A binder for this site on the DUF3203 domain-containing protein from Pseudomonas faces a mixed chemical problem. Acidic and amide side chains lie among aliphatic ones, across a helix and nearby loops, so covering the hydrophobic surface also means finding partners for polar groups that lose their water.

Target sequence: MALWKIVFSRHNNTDVLMLDADSAPDVEQASKALLAHARVHFERQEADIDAQPEQTPAVRLAECYGITLTGIARSE

Starting nanobody (VHH) sequence: QLQLVESGGGLVQAGGSLRLSCTASGSTFRMGWFRQGPGKEREFVAYIIVAVGFTRYADSVKGRFTISRDNAKNTLYLQMNSLKSEDTAVYYCAASPDGGVKFSVWGKGTRVTVSS

Co-folded model of the target and the binder:
């Protein structure tokens, strides 16, 4: 098990989510973990356009929380 | 302060094509196009989420309009094909600059007139 930094931007601020994984998470795995984190820790935003259902975690992060994944790096 | 400058509007015959451009002076989270026809309320046309490349269209323009972006030039495009008289409007570029999902920054608009 290695510790990974999931680097993300929210409202022009950079923050980090720590994730334990055997290998480097890919963008989809990191985005899913970040989405699960966001549902608990951030307020869902009100959309100004009637949205159709979003299909990918990356789009959900952007539309619902204003979050963009910016990097994945090994912590140790 | 983020500024948006549109260009490319004009007079075009029905069935014709036109490409609108919008240059942003700074970074953006979402960029989009809205339009306001004569005597109508402003309506959504299309947007793109810059970092992920996701695009969405109003039903009335699907299959005819294509939104795209040149990230190096910080420029948004709207390719409008198979134009109809009901596409006549002032087209506005808009942006969400700070990760919010609301379009808070607006251009001055560019006029598109579709003649029959």
């Amino acid at each position: 098990m290695a510790l990974w930094k999931i680097v993300f931007s929210r409202h022009n601020n950079t923050d980090v989510l720590m994730l334990d994984a055997d290998s480097a998470p890919d963008v989809e795995q990191a985005s899913k973990a970040l989405l699960a984190h966001a549902r608990v820790h951030f307020e869902r935003q009100e959309a100004d356009i009637d949205a159709q259902p979003e299909q990918t975690p990356a789009v959900r992060l952007a539309e619902c929380y204003g979050i963009t994944l910016t990097g994945i790096a090994r912590s140790e | 302060q983020l500024q948006l400058v549109e260009s490319g509007g004009g007079l075009v015959q029905a069935g014709g094509s036109l490409r609108l451009s919008c240059t942003a002076s700074g970074s953006t989270f979402r960029m989009g196009w809205f339009r306001q026809g004569p005597g109508k309320e402003r309506e959504f046309v299309a947007y793109i989420i810059v970092a992920v490349g996701f695009t969405r269209y109003a039903d009335s323009v699907k299959g005819r309009f294509t939104i795209s972006r040149d990230n190096a030039k910080n420029t948004l495009y709207l390719q409008m094909n198979s134009l109809k008289s009901e596409d006549t409007a002032v087209y506005y570029c808009a942006a969400s600059p700070d990760g919010g999902v609301k379009f808070s920054v607006w251009g001055k608009g560019t006029r598109v007139t579709v003649s029959s």

All structures and outcomes here are computed predictions about the interface, untested by experiment. Residues are numbered sequentially along each chain, without an antibody scheme. Each trial is compared with the baseline, the best design up to that point.

Trial 1 changes binder aspartate 98 to proline, and the variant is predicted to bind worse. Asp98 only grazes target His11 and Asn12, yet with proline the binder cannot be placed reliably. Such faint contacts explain little, though proline may restrict the shape of the binder's loop.

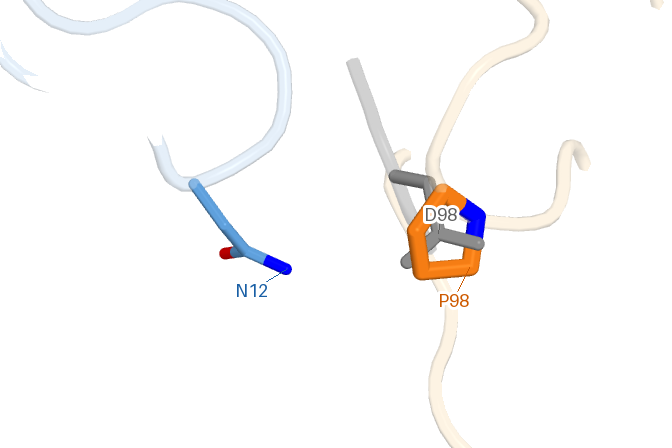
Aspartate 98 to proline near target Asn12, with the old side chain gray, the new one orange and the target's residues blue. Here and below, any dashes link polar atoms that lie close in one sampled model; the description keeps to bonds found in a majority of the models.

Trial 2, glycine 100 to tyrosine, brings a predicted gain. Gly100 hardly reaches target His11 and Gln45, whereas Tyr100 rests against His11. Its neighbours engage too: binder Asp98 meets target Asn12, and the backbones of binder Gly99 and Val101 hydrogen-bond to target His11 and Gln45, respectively. Replacing a flexible glycine may steady this whole stretch. Tyr100 joins the baseline.

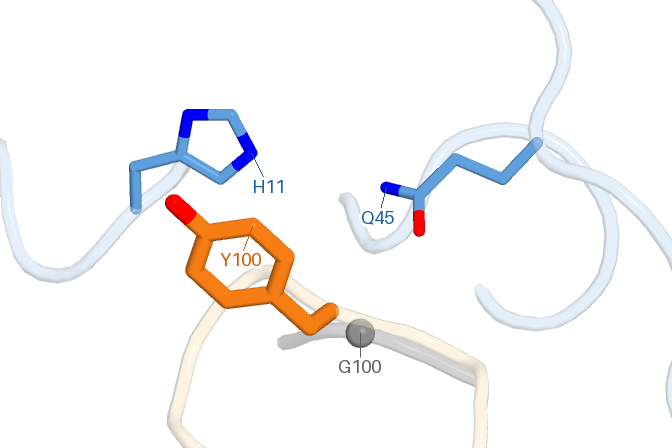
Glycine 100 to tyrosine, with target His11 and Gln45.

In trial 3, binder isoleucine 49 to asparagine scores above the baseline. The isoleucine lies against target Ala62 and Glu63; asparagine gives up Ala62 but keeps Glu63 and hydrogen-bonds to it. An amide is plausibly a better neighbour for a carboxylate than a hydrocarbon is. Around the target's own Ile49, binder Arg30 gains a bond to the backbone, Phe34 gains contact and Phe103 loses it. Binder Val52 also reaches target Val59, while Arg30 loses its salt bridge to target Asp48. Asn49 is carried forward.

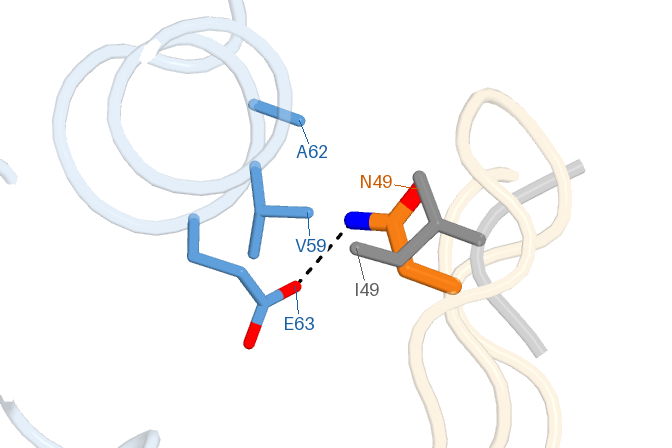
Binder isoleucine 49 to asparagine, with target Val59, Ala62 and Glu63.

Trial 4 takes arginine 56 to tyrosine, and predicted affinity is far lower. Arg56 leans on target Ile49 and hydrogen-bonds to the backbone of target Asp50. The variant has no dependable binding geometry, perhaps because a rigid ring cannot reach that backbone as the long, flexible arginine does.

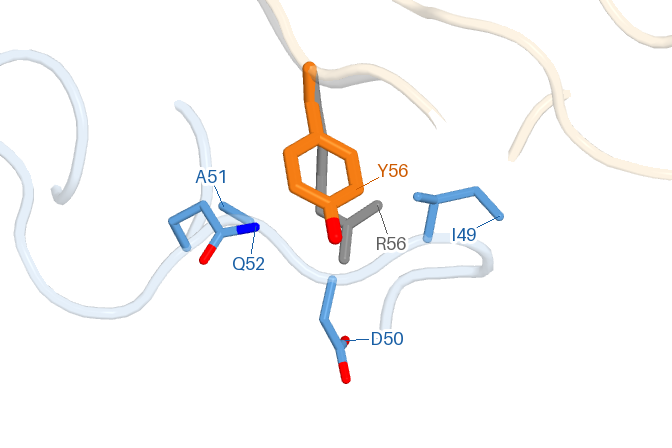
Arginine 56 to tyrosine, overlaid on the earlier pose, with target Ile49, Asp50, Ala51 and Gln52.

The substitution in trial 5, lysine 102 to histidine, is expected to hurt. Lys102 lies along target Asp48, while histidine makes no lasting contact. A shorter, mostly neutral side chain probably suits this acidic spot less well. Binder Phe29 picks up target Thr68, and binder Phe54 picks up target Ile49 and Gln52, but binder Arg30, Phe34 and Phe44 all lose their links to that isoleucine.

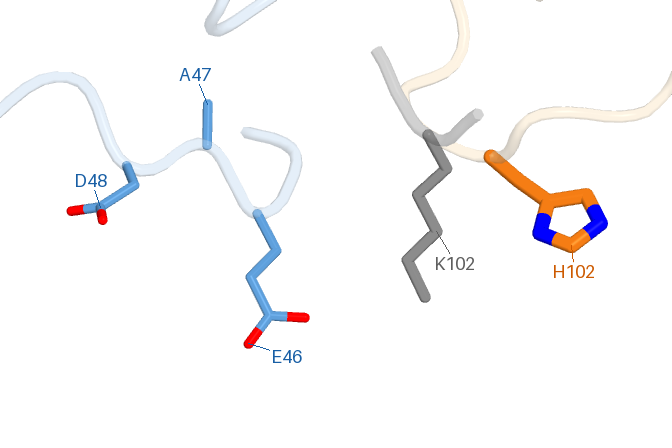
Lysine 102 to histidine, with target Glu46, Ala47 and Asp48.

Trial 6, phenylalanine 103 to tyrosine, gives a large predicted loss. Phe103 holds target Asp48 through both packing and a backbone hydrogen bond. Tyr103 keeps neither, and binder Arg30, Phe34 and Tyr47 lose contacts with target Ile49. The added hydroxyl may lack room or a partner, displacing the main chain that makes the bond.

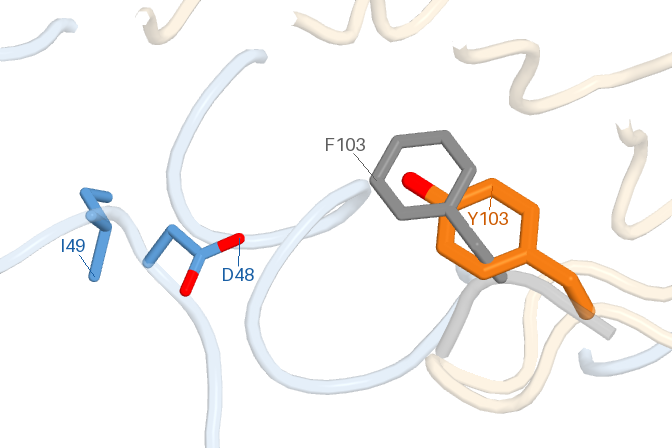
Phenylalanine 103 to tyrosine, with target Asp48 and Ile49.

With tyrosine 47 to glutamate, trial 7 scores far below the baseline. Tyr47 sits against target Ile49 and Glu63 and hydrogen-bonds to the latter. Glutamate removes the ring and would bring a negative charge toward Glu63, a likely reason why no convincing complex emerges.

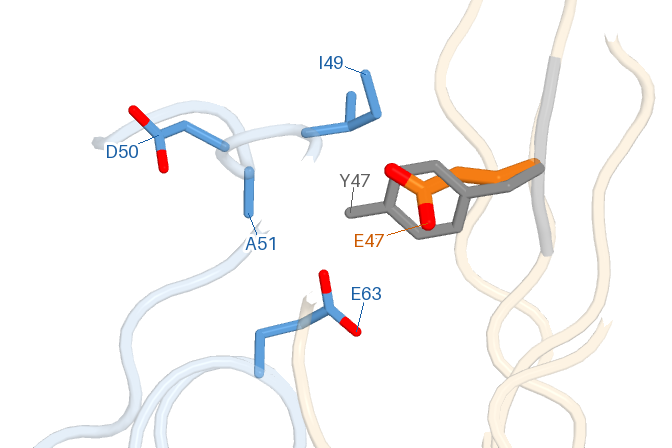
Tyrosine 47 to glutamate, overlaid on the earlier pose, with target Ile49, Asp50, Ala51 and Glu63.

Trial 8 changes arginine 30 to alanine and is predicted to bind much worse. Arg30 links the target's helix and loop, with a salt bridge to Glu63 and a hydrogen bond to the backbone of Ile49. A methyl group can do neither job, and the binder's placement becomes uncertain.

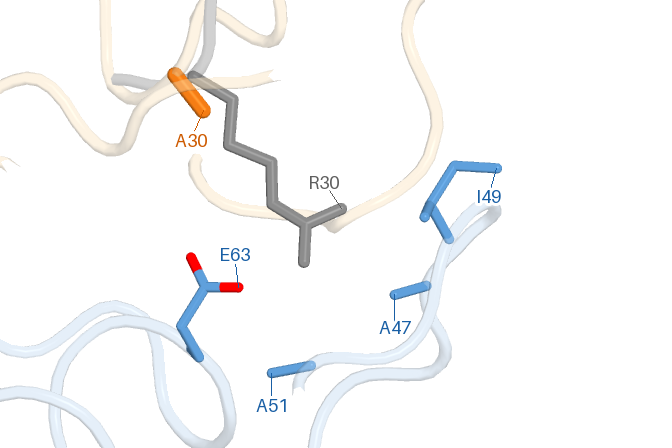
Arginine 30 to alanine, overlaid on the earlier pose, with target Ala47, Ile49, Ala51 and Glu63.

For phenylalanine 103 to asparagine, in trial 9, predicted affinity is much lower. The hold of this position on target Asp48 disappears and the binder shifts. Binder Phe29 now meets target Thr68, Arg30 bonds to the backbone of target Glu63, and Arg56 forms a salt bridge with target Asp48, but Arg30, Phe34 and Phe44 let go of target Ile49. Although asparagine has the same backbone groups, the phenyl ring seems needed to position them.

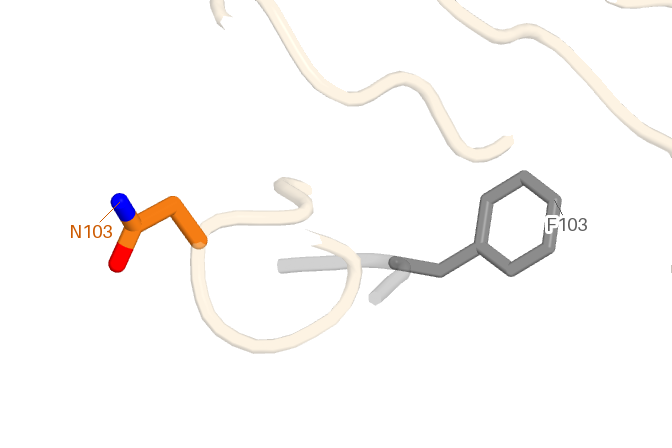
Phenylalanine 103 to asparagine, with the old binder overlaid on the new pose and no target residue near enough to draw.

Trial 10 takes phenylalanine 54 to tyrosine and is predicted to bind better. The ring keeps its contacts with target Ala51, Gln55, Val59 and Glu63, and the residue adds a hydrogen bond to the backbone of target Gln52. That bond, presumably from the new hydroxyl, appears to outweigh the lost contact between binder Phe34 and target Ile49. Tyr54 enters the baseline beside Asn49 and Tyr100.

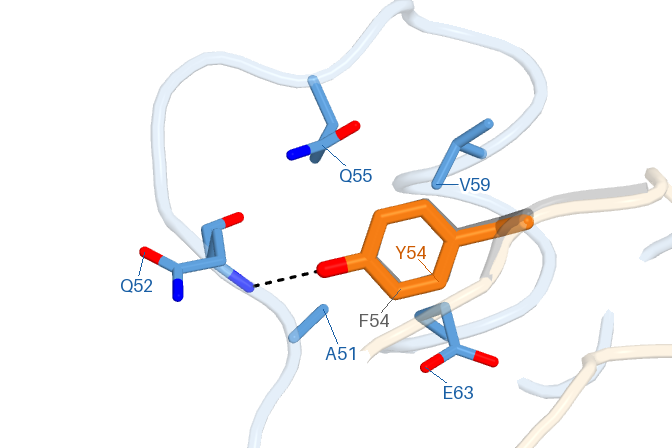
Phenylalanine 54 to tyrosine, with target Ala51, Gln52, Gln55, Val59 and Glu63.

Trial 11 applies tyrosine 47 to glutamate to this new baseline, for a large predicted loss. Tyr47 still touches target Ile49 and bonds to target Glu63 here, and the variant again finds no reliable fit. Lost packing and charge repulsion remain the likely causes.

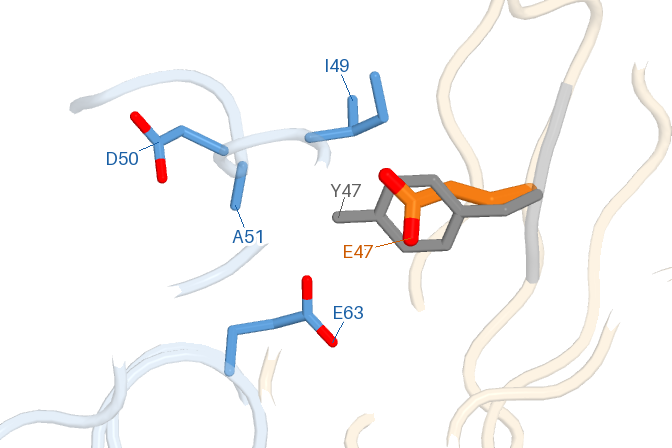
Tyrosine 47 to glutamate, superposed on the earlier pose, with target Ile49, Asp50, Ala51 and Glu63.

In trial 12, arginine 56 to tryptophan scores far below the baseline. Arg56 now lies against target Gln52 as well as Ile49, and still bonds to the Asp50 backbone. With tryptophan the modelled complex is doubtful. As with tyrosine, aromatic bulk seems a poor replacement for arginine's reach and positive charge beside an acidic loop.

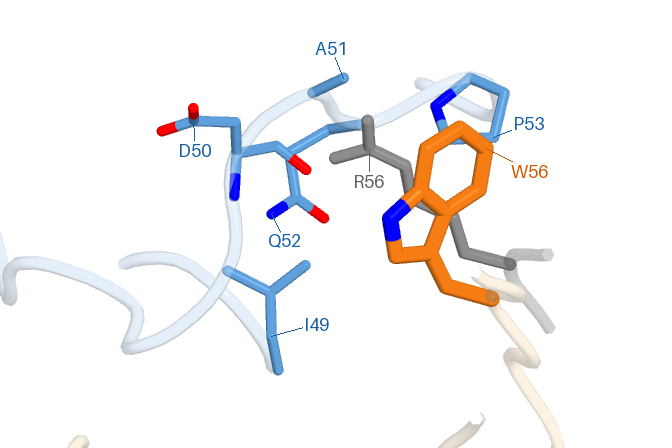
Arginine 56 to tryptophan, with target Ile49, Asp50, Ala51, Gln52 and Pro53.

Trial 13 makes the substitution phenylalanine 103 to tyrosine, which is expected to hurt badly. Phe103 has the same packing and backbone bond to target Asp48 as before, and this time the variant cannot be placed with confidence. The same added hydroxyl is thus favored at binder position 54 and disfavored at 103.

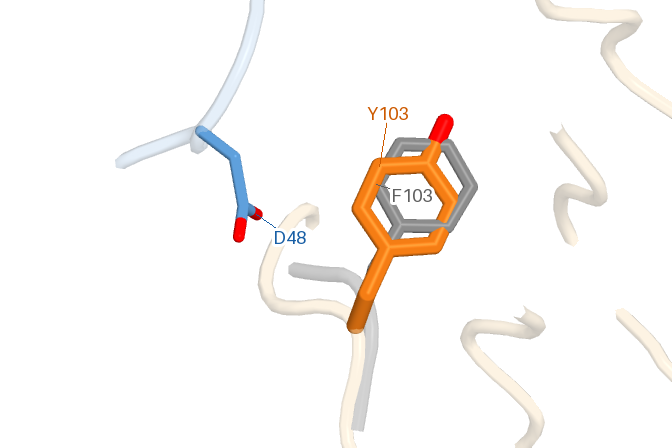
Phenylalanine 103 to tyrosine, overlaid on the earlier pose, with target Asp48.

Trial 14 changes phenylalanine 29 to asparagine, and predicted affinity is lower. Phe29 covers target Ala62 and Gly66, small residues that leave room for a flat ring, while Asn29 finds no stable partner. Binder Lys102 gains a salt bridge to target Asp48, but binder Arg30 loses its bond to target Ile49, and binder Asn49 and Tyr54 lose packing against target Glu63 and Ala51, respectively.

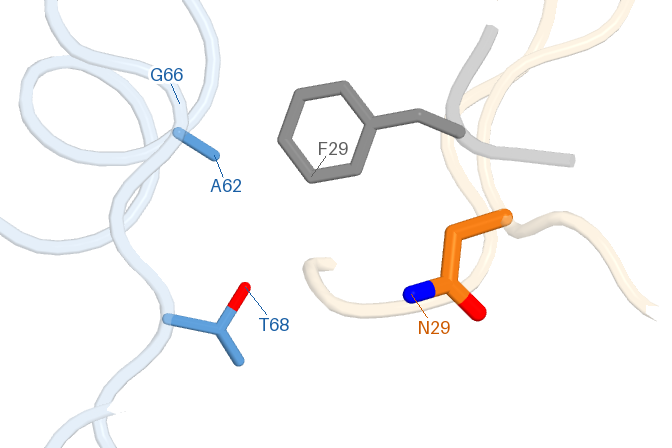
Phenylalanine 29 to asparagine, with target Ala62, Gly66 and Thr68.

Arginine 30 to glycine, in trial 15, is a large predicted loss. Without a side chain there is nothing to pair with target Glu63 or the backbone of target Ile49, and no trustworthy arrangement results. Since alanine fares similarly, the missing guanidinium group is a likelier cause than glycine's flexibility.

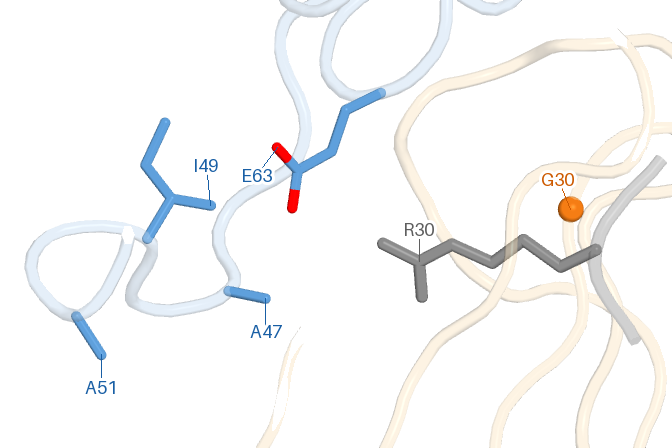
Arginine 30 to glycine, with target Ala47, Ile49, Ala51 and Glu63.

Trial 16, phenylalanine 29 to methionine, is predicted to bind far worse. Methionine does not keep the ring's contact with target Ala62 and Gly66, and binder Arg30, Asn49 and Tyr54 suffer the same losses as in trial 14. Binder Tyr54 does gain a hydrogen bond to target Gln55, and Phe103 a contact with target Ile49. Ring shape appears to matter beyond hydrophobicity, though the contacts do not explain why methionine fares worse than asparagine.

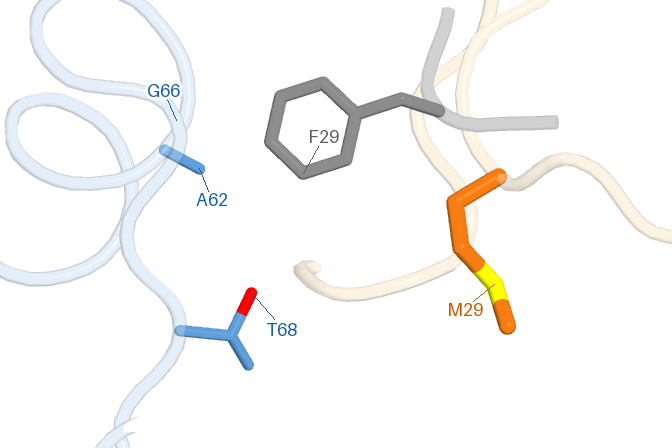
Phenylalanine 29 to methionine, with target Ala62, Gly66 and Thr68.

In trial 17, tyrosine 100 to threonine leaves predicted affinity about the same. Packing against target His11 gives way to a faint touch on Gln45. Binder Arg30 regains its salt bridge to target Asp48, and binder Phe34 and Lys102 meet target Ile49 and Glu46, respectively. Meanwhile binder Tyr54 leaves target Glu63, and Val101 loses its backbone bond to target Gln45. These changes may cancel out, which suggests that a ring is dispensable here. The baseline keeps Tyr100.

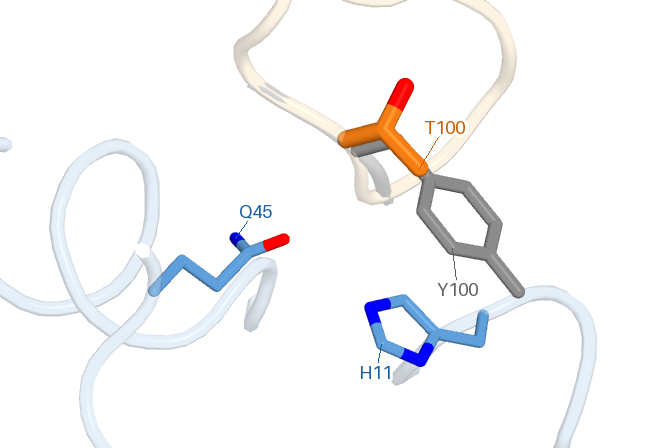
Tyrosine 100 to threonine, with target His11 and Gln45.

The best design overall is that of trial 10, combining glycine 100 to tyrosine, isoleucine 49 to asparagine and phenylalanine 54 to tyrosine. It is predicted to bind far better than the start, and its interface is modelled with confidence.

Final sequence: QLQLVESGGGLVQAGGSLRLSCTASGSTFRMGWFRQGPGKEREFVAYINVAVGYTRYADSVKGRFTISRDNAKNTLYLQMNSLKSEDTAVYYCAASPDGYVKFSVWGKGTRVTVSS

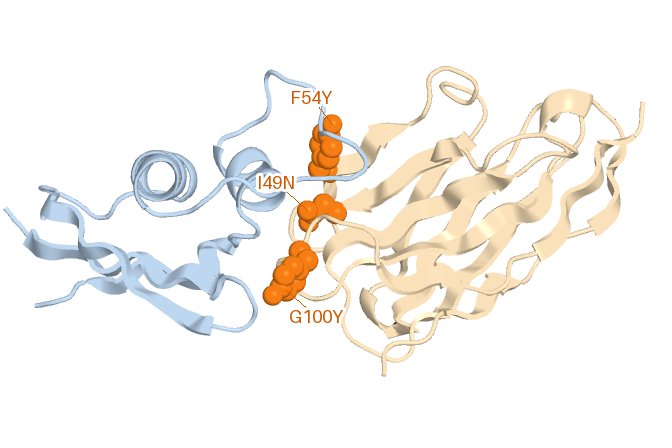
The whole final complex, with the target pale blue, the binder pale orange and the side chains that differ from the start as orange spheres.

The predictions favor a binder that surrounds target Glu63 with hydrogen-bond donors, here Arg30, Tyr47 and Asn49, and also grips the target loop from Gln45 to Gln52. Binder Arg30, Tyr54 and Arg56 bond to that loop's backbone, while Phe44 and Tyr47 cover its Ile49. On the binder, they also favor phenylalanine at 29 over target Ala62 and Gly66, and lysine at 102 and phenylalanine at 103 beside target Asp48. Position 100 is more permissive, with tyrosine preferred to glycine and threonine about equal to tyrosine. The substitutions expected to hurt, and so best avoided, are glutamate at 47, tiny residues at 30, aromatics at 56, asparagine or methionine at 29, proline at 98, histidine at 102, and tyrosine or asparagine at 103.